User: The target is UPF0102 protein DIT45_03595 from a Candidatus Acetothermia bacterium: MNKGHRAGQWGEEIACEYLRNQGYEIVERNWHSRFGEVDIIAREGDTLVFVEVKVRTGSGFGGPEAALTARKRARITATARAYLSRVDADLPVRFDFVALIGEKVKLYRDAFQVEEPCSRGC

The starting minibinder is: QERERDLLYFKKIAQEVKELLEDGLPLTDDRISDMYDDLQRNNPSSASIFFANMGKEIFSNMVLAMYRKFKDGATIEDLLEEFRRQ

Predicted starting complex, target first:
């Protein structure tokens, strides 16, 4: 996550409230590891979901592929693995992305997949 | 300037949400819509960086988050400090 995005803490508050309305339970915010951090950790049913939040001006031009470079995906994945190890969890894992795009919140469920599952349920 | 106006609008909205809670009133869709319409009437298009072009859906989630934070014991000053740190 880049700490310089326009909505800052309130952009993340807006995203959390949107996710709650979508049936997510917020578990952690701004969770840090030595590999990086993830904006939101949530549960949707039995699935543990790692969520990145971005504020985009205008219409947004590339969706999650433009916002989630290979380097960012690797950092988020490493951070998710660290989290799972710490909480000793064997749950299905998913990576979501939330964009605040001018007028709307866009939720991209399963915005990217990892080649090696984080847990057996992946 | 624009950041000062952002803070003023944010504070005004937060105060309205807190008043609803103090009066024991729910934050209904109709109330959110009224608050949004008031913001749009009173916010010249270039007066505010944070609120410029803010859509109703994003606004709704913001005020719902405010309501939740007040129910959890946050103060107006808590929310203002969080907003300043963006």
């Amino acid at each position: 996550m880049n700490k310089g995005h326009r909505a800052g803490q309130w952009g993340e508050e807006i995203a959390c409230e949107y996710l709650r309305n979508q049936g997510y339970e917020i578990v952690e915010r701004n969770w840090h590891s030595r590999f990086g951090e993830v904006d939101i950790i949530a549960r949707e049913g039995d699935t543990l979901v790692f969520v990145e939040v971005k504020v985009r001006t205008g219409s947004g031009f590339g969706g999650p592929e433009a916002a989630l470079t290979a380097r960012k995906r690797a950092r988020i994945t490493a951070t998710a693995r660290a989290y799972l190890s710490r909480v000793d969890a064997d749950l299905p894992v998913r990576f979501d992305f939330v964009a605040l795009i001018g007028e709307k919140v866009k939720l991209y469920r399963d915005a990217f997949q990892v080649e090696e599952p984080c847990s057996r349920g992946c | 300037q624009e950041r000062e106006r952002d803070l003023l609008y944010f504070k005004k909205i937060a105060q309205e949400v807190k008043e609803l809670l103090e009066d024991g009133l729910p934050l209904t869709d109709d109330r959110i819509s009224d608050m949004y319409d008031d913001l749009q009437r009173n916010n010249p298009s270039s007066a505010s960086i944070f609120f410029a072009n803010m859509g109703k859906e994003i606004f709704s989630n913001m005020v719902l988050a405010m309501y939740r934070k007040f129910k959890d014991g946050a103060t107006i000053e808590d929310l203002l400090e969080e907003f300043r740190r963006q």

Where do they meet?

Expert: The binder sits against a target helix bearing Trp10, Glu13, Ile14 and Glu17, and reaches the strands and loop spanning Leu100 to Val105. All structures and binding effects here are computed, not measured. Edited residues are the binder's, and their contact partners are the target's.

User: Loop residue Phe50 grazes Trp10. How would a version differing only by Phe50Ser compare in affinity?

Expert: Predicted affinity is lower. Serine makes no lasting target contact, and the lost ring may have supported the binder's loop.

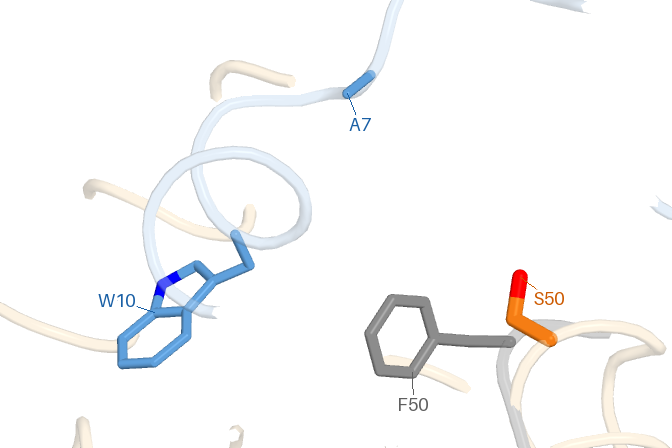
Phe50Ser near target Ala7 and Trp10, with the old side chain gray, the new one orange and target residues blue. These views use one predicted model apiece and draw its polar contacts as dashes; the description keeps to bonds found in a majority of the models.

User: Ala65, in helix 3, nestles against Trp10, Glu13 and Glu17. Is Ala65Asp a stronger or weaker binder?

Expert: Much weaker, by prediction, with no reliable placement. Aspartate probably crowds the spot, and brings negative charge between glutamates.

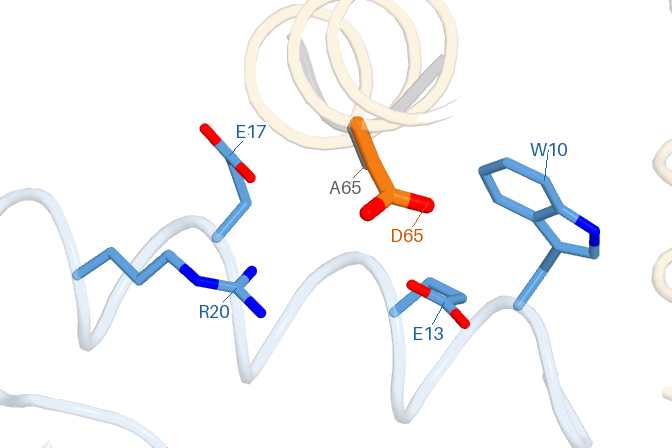
Ala65Asp laid onto the earlier pose, with target Trp10, Glu13, Glu17 and Arg20.

User: Would skipping Ala65Val, at the same spot, mean missing a better binder?

Expert: No, predicted binding falls sharply and the pose is uncertain. Valine is uncharged, so bulk is the likely problem.

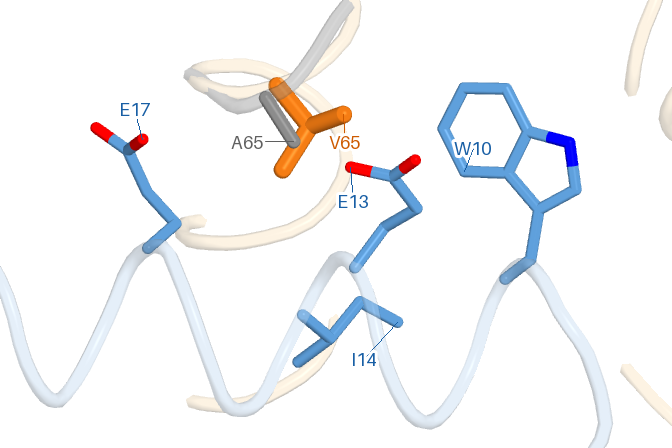
Ala65Val with target Trp10, Glu13, Ile14 and Glu17.

User: Phe83, in helix 4, leans on Trp10. Is Phe83Val a weaker or stronger partner?

Expert: Weaker, the prediction suggests. Valine still touches Trp10, and binder Glu82 gains a hydrogen bond to it, but the smaller side chain probably covers the indole less well.

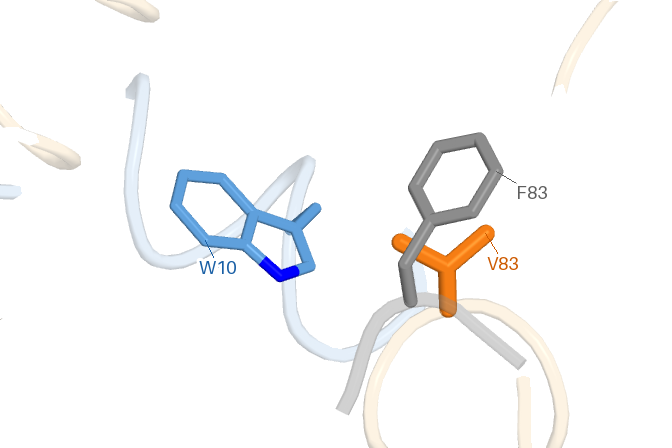
Phe83Val beside target Trp10.

User: Arg68, in helix 3, forms a salt bridge with Glu17 and rests against the like-charged Arg20. How does binding compare after Arg68Leu?

Expert: It is predicted to be far worse, with no dependable pose. The salt bridge apparently outweighs any repulsion from Arg20.

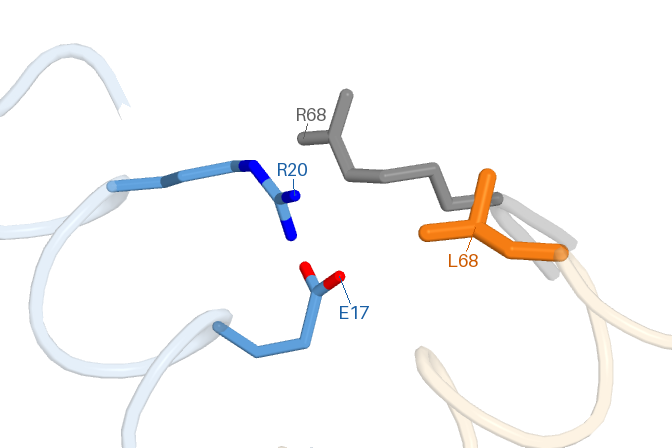
Arg68Leu with target Glu17 and Arg20.

User: Leu64, also in helix 3, touches Glu17. How does Leu64Tyr alter recognition?

Expert: Modelled recognition is about unchanged. Tyrosine keeps that contact, while binder Asn61 loses its hydrogen bond to Asn21. The starting sequence remains the working design.

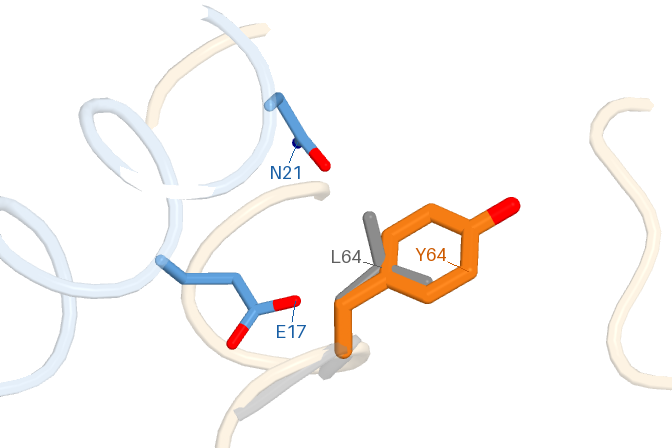
Leu64Tyr with target Glu17 and Asn21.

User: Back at Phe50, on the fringe of Trp10, how would affinity compare with Phe50Tyr?

Expert: Predicted affinity is comparable, so the edit is not kept. Tyrosine has no stable target contact, though binder Glu57 now rests on Val105. Given the serine result, the ring itself seems useful.

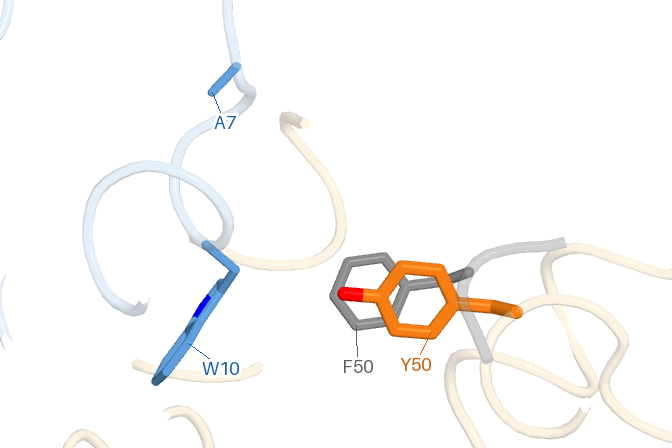
Phe50Tyr near target Ala7 and Trp10.

User: Ile58, in helix 3, fits among Ile14, Leu100, Glu103 and Lys104. Is Ile58Ser stronger or weaker?

Expert: Far weaker in the prediction, which finds no convincing pose. Small, polar serine probably leaves a hydrophobic pocket unfilled.

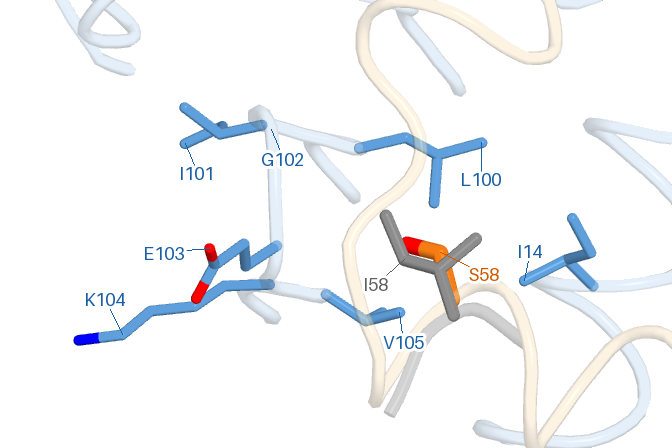
Ile58Ser with target Ile14 and Leu100 through Val105.

User: Leu79, in helix 4, lies against Trp10. Would dropping Leu79Asn mean missing a better binder?

Expert: No, computed binding declines steeply and the placement is unclear. A polar amide is probably a poor substitute for leucine's nonpolar surface.

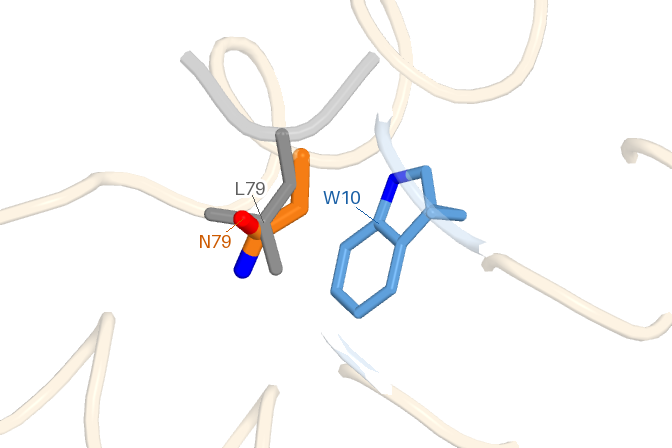
Leu79Asn beside target Trp10.

User: Ala65 has Glu13 and Glu17 as neighbours, along with Trp10. Is Ala65Arg a weaker or stronger partner?

Expert: It is predicted to be much weaker, without a trustworthy pose. Acidic, nonpolar and basic replacements all fare badly, suggesting too little room beyond alanine's methyl.

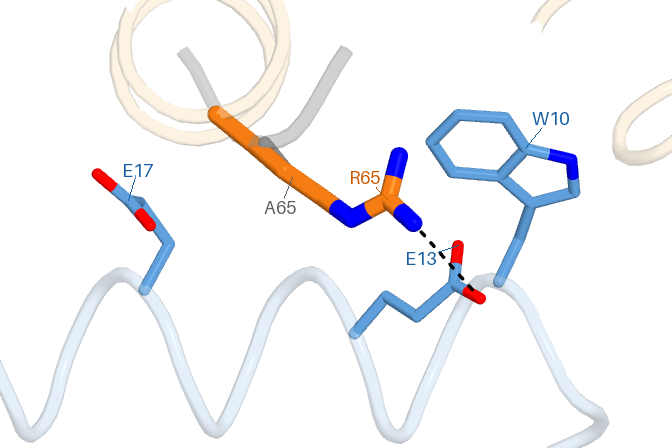
Ala65Arg with target Trp10, Glu13 and Glu17.

User: Glu82, in helix 4, touches Gln9 and lies near the like-charged Glu13. How does binding compare following Glu82Met?

Expert: Predicted binding is better, and this becomes the working design. Methionine contacts Gln9, Trp10 and Glu13, and the backbone of binder Leu79 gains a hydrogen bond to Trp10. The edit likely relieves repulsion while adding nonpolar contact.

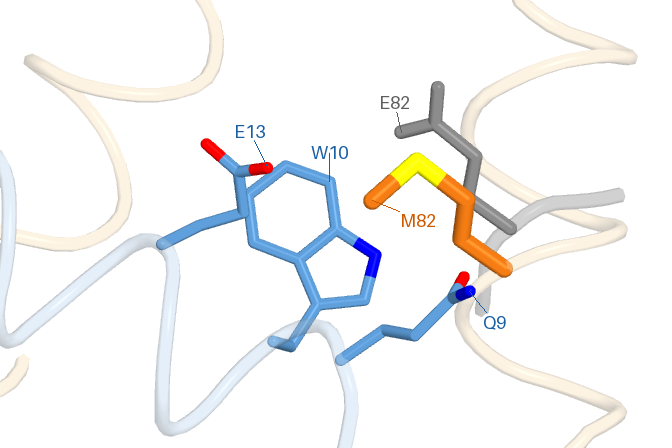
Glu82Met with target Gln9, Trp10 and Glu13.

User: In this working design, Met62 of helix 3 contacts Ile14. How does Met62Phe alter recognition?

Expert: Modelled recognition improves, so this edit is carried forward too. The ring reaches both Trp10 and Ile14, probably filling the space between them. Meanwhile, binder Lys69 loses touch with Trp10, and binder Met82 with Gln9.

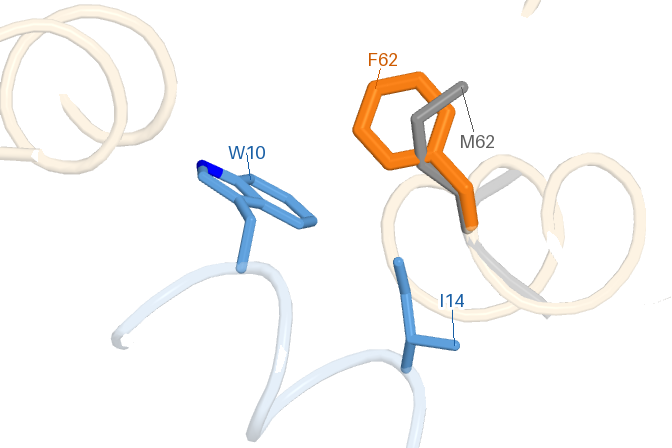
Met62Phe with target Trp10 and Ile14.

User: Arg68 still pairs with Glu17 beside Arg20. How would Arg68Tyr compare in affinity?

Expert: Predicted affinity is far lower, and the pose is doubtful. Like leucine, tyrosine cannot form the salt bridge, which likely explains both losses.

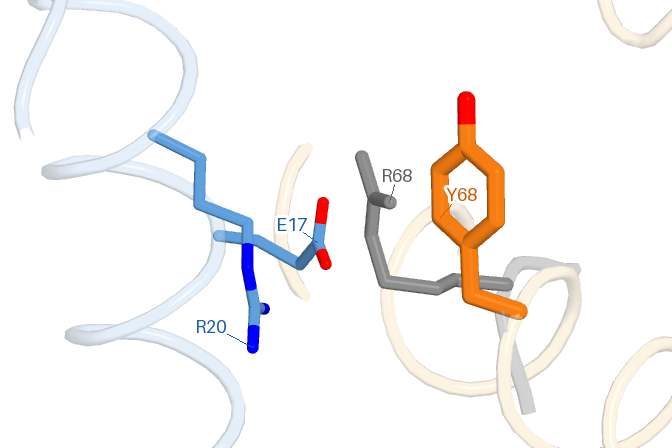
Arg68Tyr with target Glu17 and Arg20.

User: Glu57, in helix 3, hydrogen-bonds to the backbone of Val105. Is Glu57Lys stronger or weaker?

Expert: Much weaker, as modelled. Lysine only brushes Tyr18 and Val105. It cannot accept a backbone hydrogen bond as glutamate can, and nearby target Lys104 may repel it.

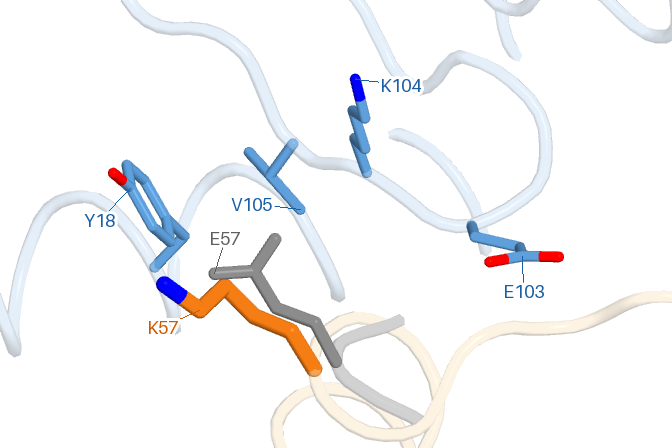
Glu57Lys with target Tyr18, Glu103, Lys104 and Val105.

User: Leu79 still adjoins Trp10. Would passing over Leu79Trp mean missing a better binder?

Expert: No, predicted binding drops heavily, with no settled pose. Alongside the asparagine result, this suggests the position needs both nonpolar character and moderate size.

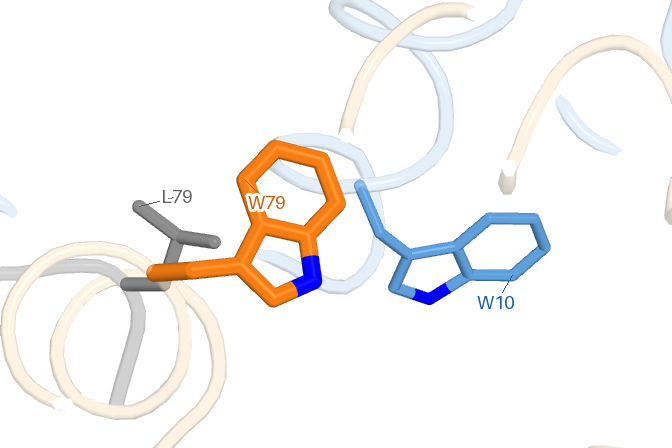
Leu79Trp beside target Trp10.

User: Phe62 now spans Trp10 and Ile14. Is Phe62Val a weaker or stronger partner?

Expert: Far weaker by prediction, and it cannot be placed reliably. Valine is probably too short for a space that methionine reaches and phenylalanine fills better.

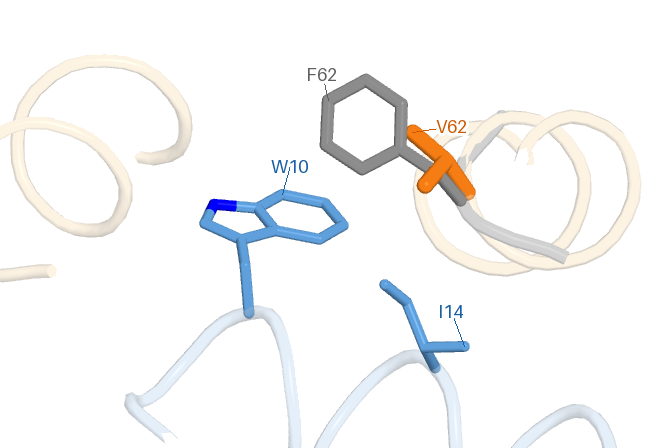
Phe62Val with target Trp10 and Ile14.

User: The binder's terminal Gln86 now touches Trp10 and hydrogen-bonds to its backbone. How does binding compare after Gln86Leu?

Expert: It is predicted to be far worse. Leucine only skims Trp10, and the missing hydrogen bond is a likely cause. Binder Ile58 also loses contact with Ile14, though binder Asn61 and Met82 pick up Glu17 and Gln9, respectively.

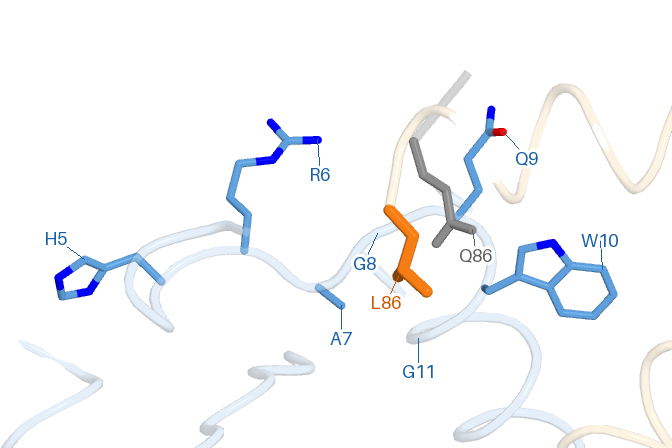
Gln86Leu with target His5 through Gly11.

User: Asn61, in helix 3, contacts Ile14 and Tyr18 and hydrogen-bonds to the Tyr18 backbone. How does Asn61Tyr alter recognition?

Expert: Predicted recognition improves, and the edit is kept. Tyrosine gives up Ile14 and the backbone bond, but lies along Glu17, Tyr18 and Asn21 and hydrogen-bonds to Asn21. That broader coverage probably helps. Binder Met82 also regains Gln9, while binder Gln86 adds contact with Gly8 and a hydrogen bond to the Gln9 backbone.

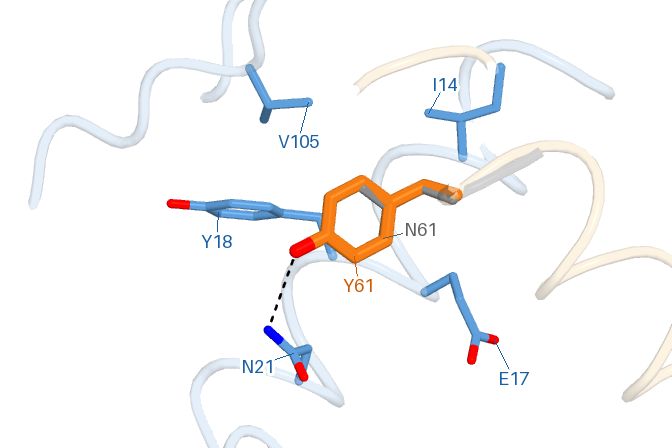
Asn61Tyr with target Ile14, Glu17, Tyr18, Asn21 and Val105.

User: Which design is best overall?

Expert: Asn61Tyr/Met62Phe/Glu82Met, which has a confidently modelled interface and is predicted to bind far better than the start: QERERDLLYFKKIAQEVKELLEDGLPLTDDRISDMYDDLQRNNPSSASIFFANMGKEIFSYFVLAMYRKFKDGATIEDLLEMFRRQ

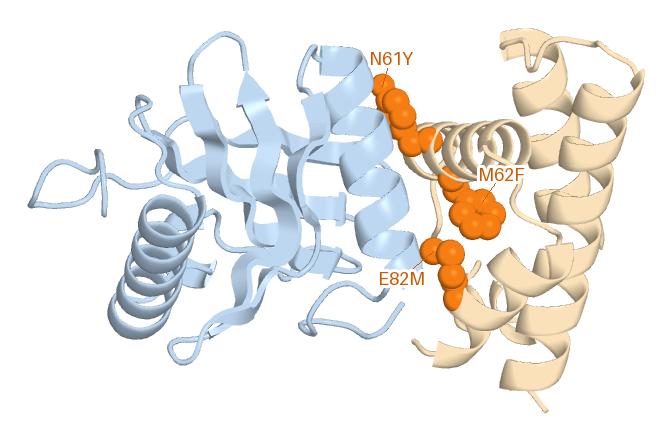
The final complex, with the target pale blue, the binder pale orange and side chains that differ from the start as orange spheres.

User: What does this target want from a binder?

Expert: The predictions favor a fitted nonpolar surround for target Trp10: phenylalanine at binder positions 62 and 83, leucine at 79, methionine at 82 and an aromatic ring at 50. They also favor Ile58 in the pocket by target Ile14 and Leu100, Tyr61 along the target helix, and little Ala65 where the proteins approach closely. The preferred polar anchors are binder Arg68 for target Glu17, and binder Glu57 and Gln86 for the target's backbone. Position 64 accepts leucine or tyrosine.

They disfavor enlarging Ala65, shrinking the side chains at 50, 58, 62 or 83, making 79 polar or bulky, leaving an acid at 82 near target Glu13, and removing those polar anchors.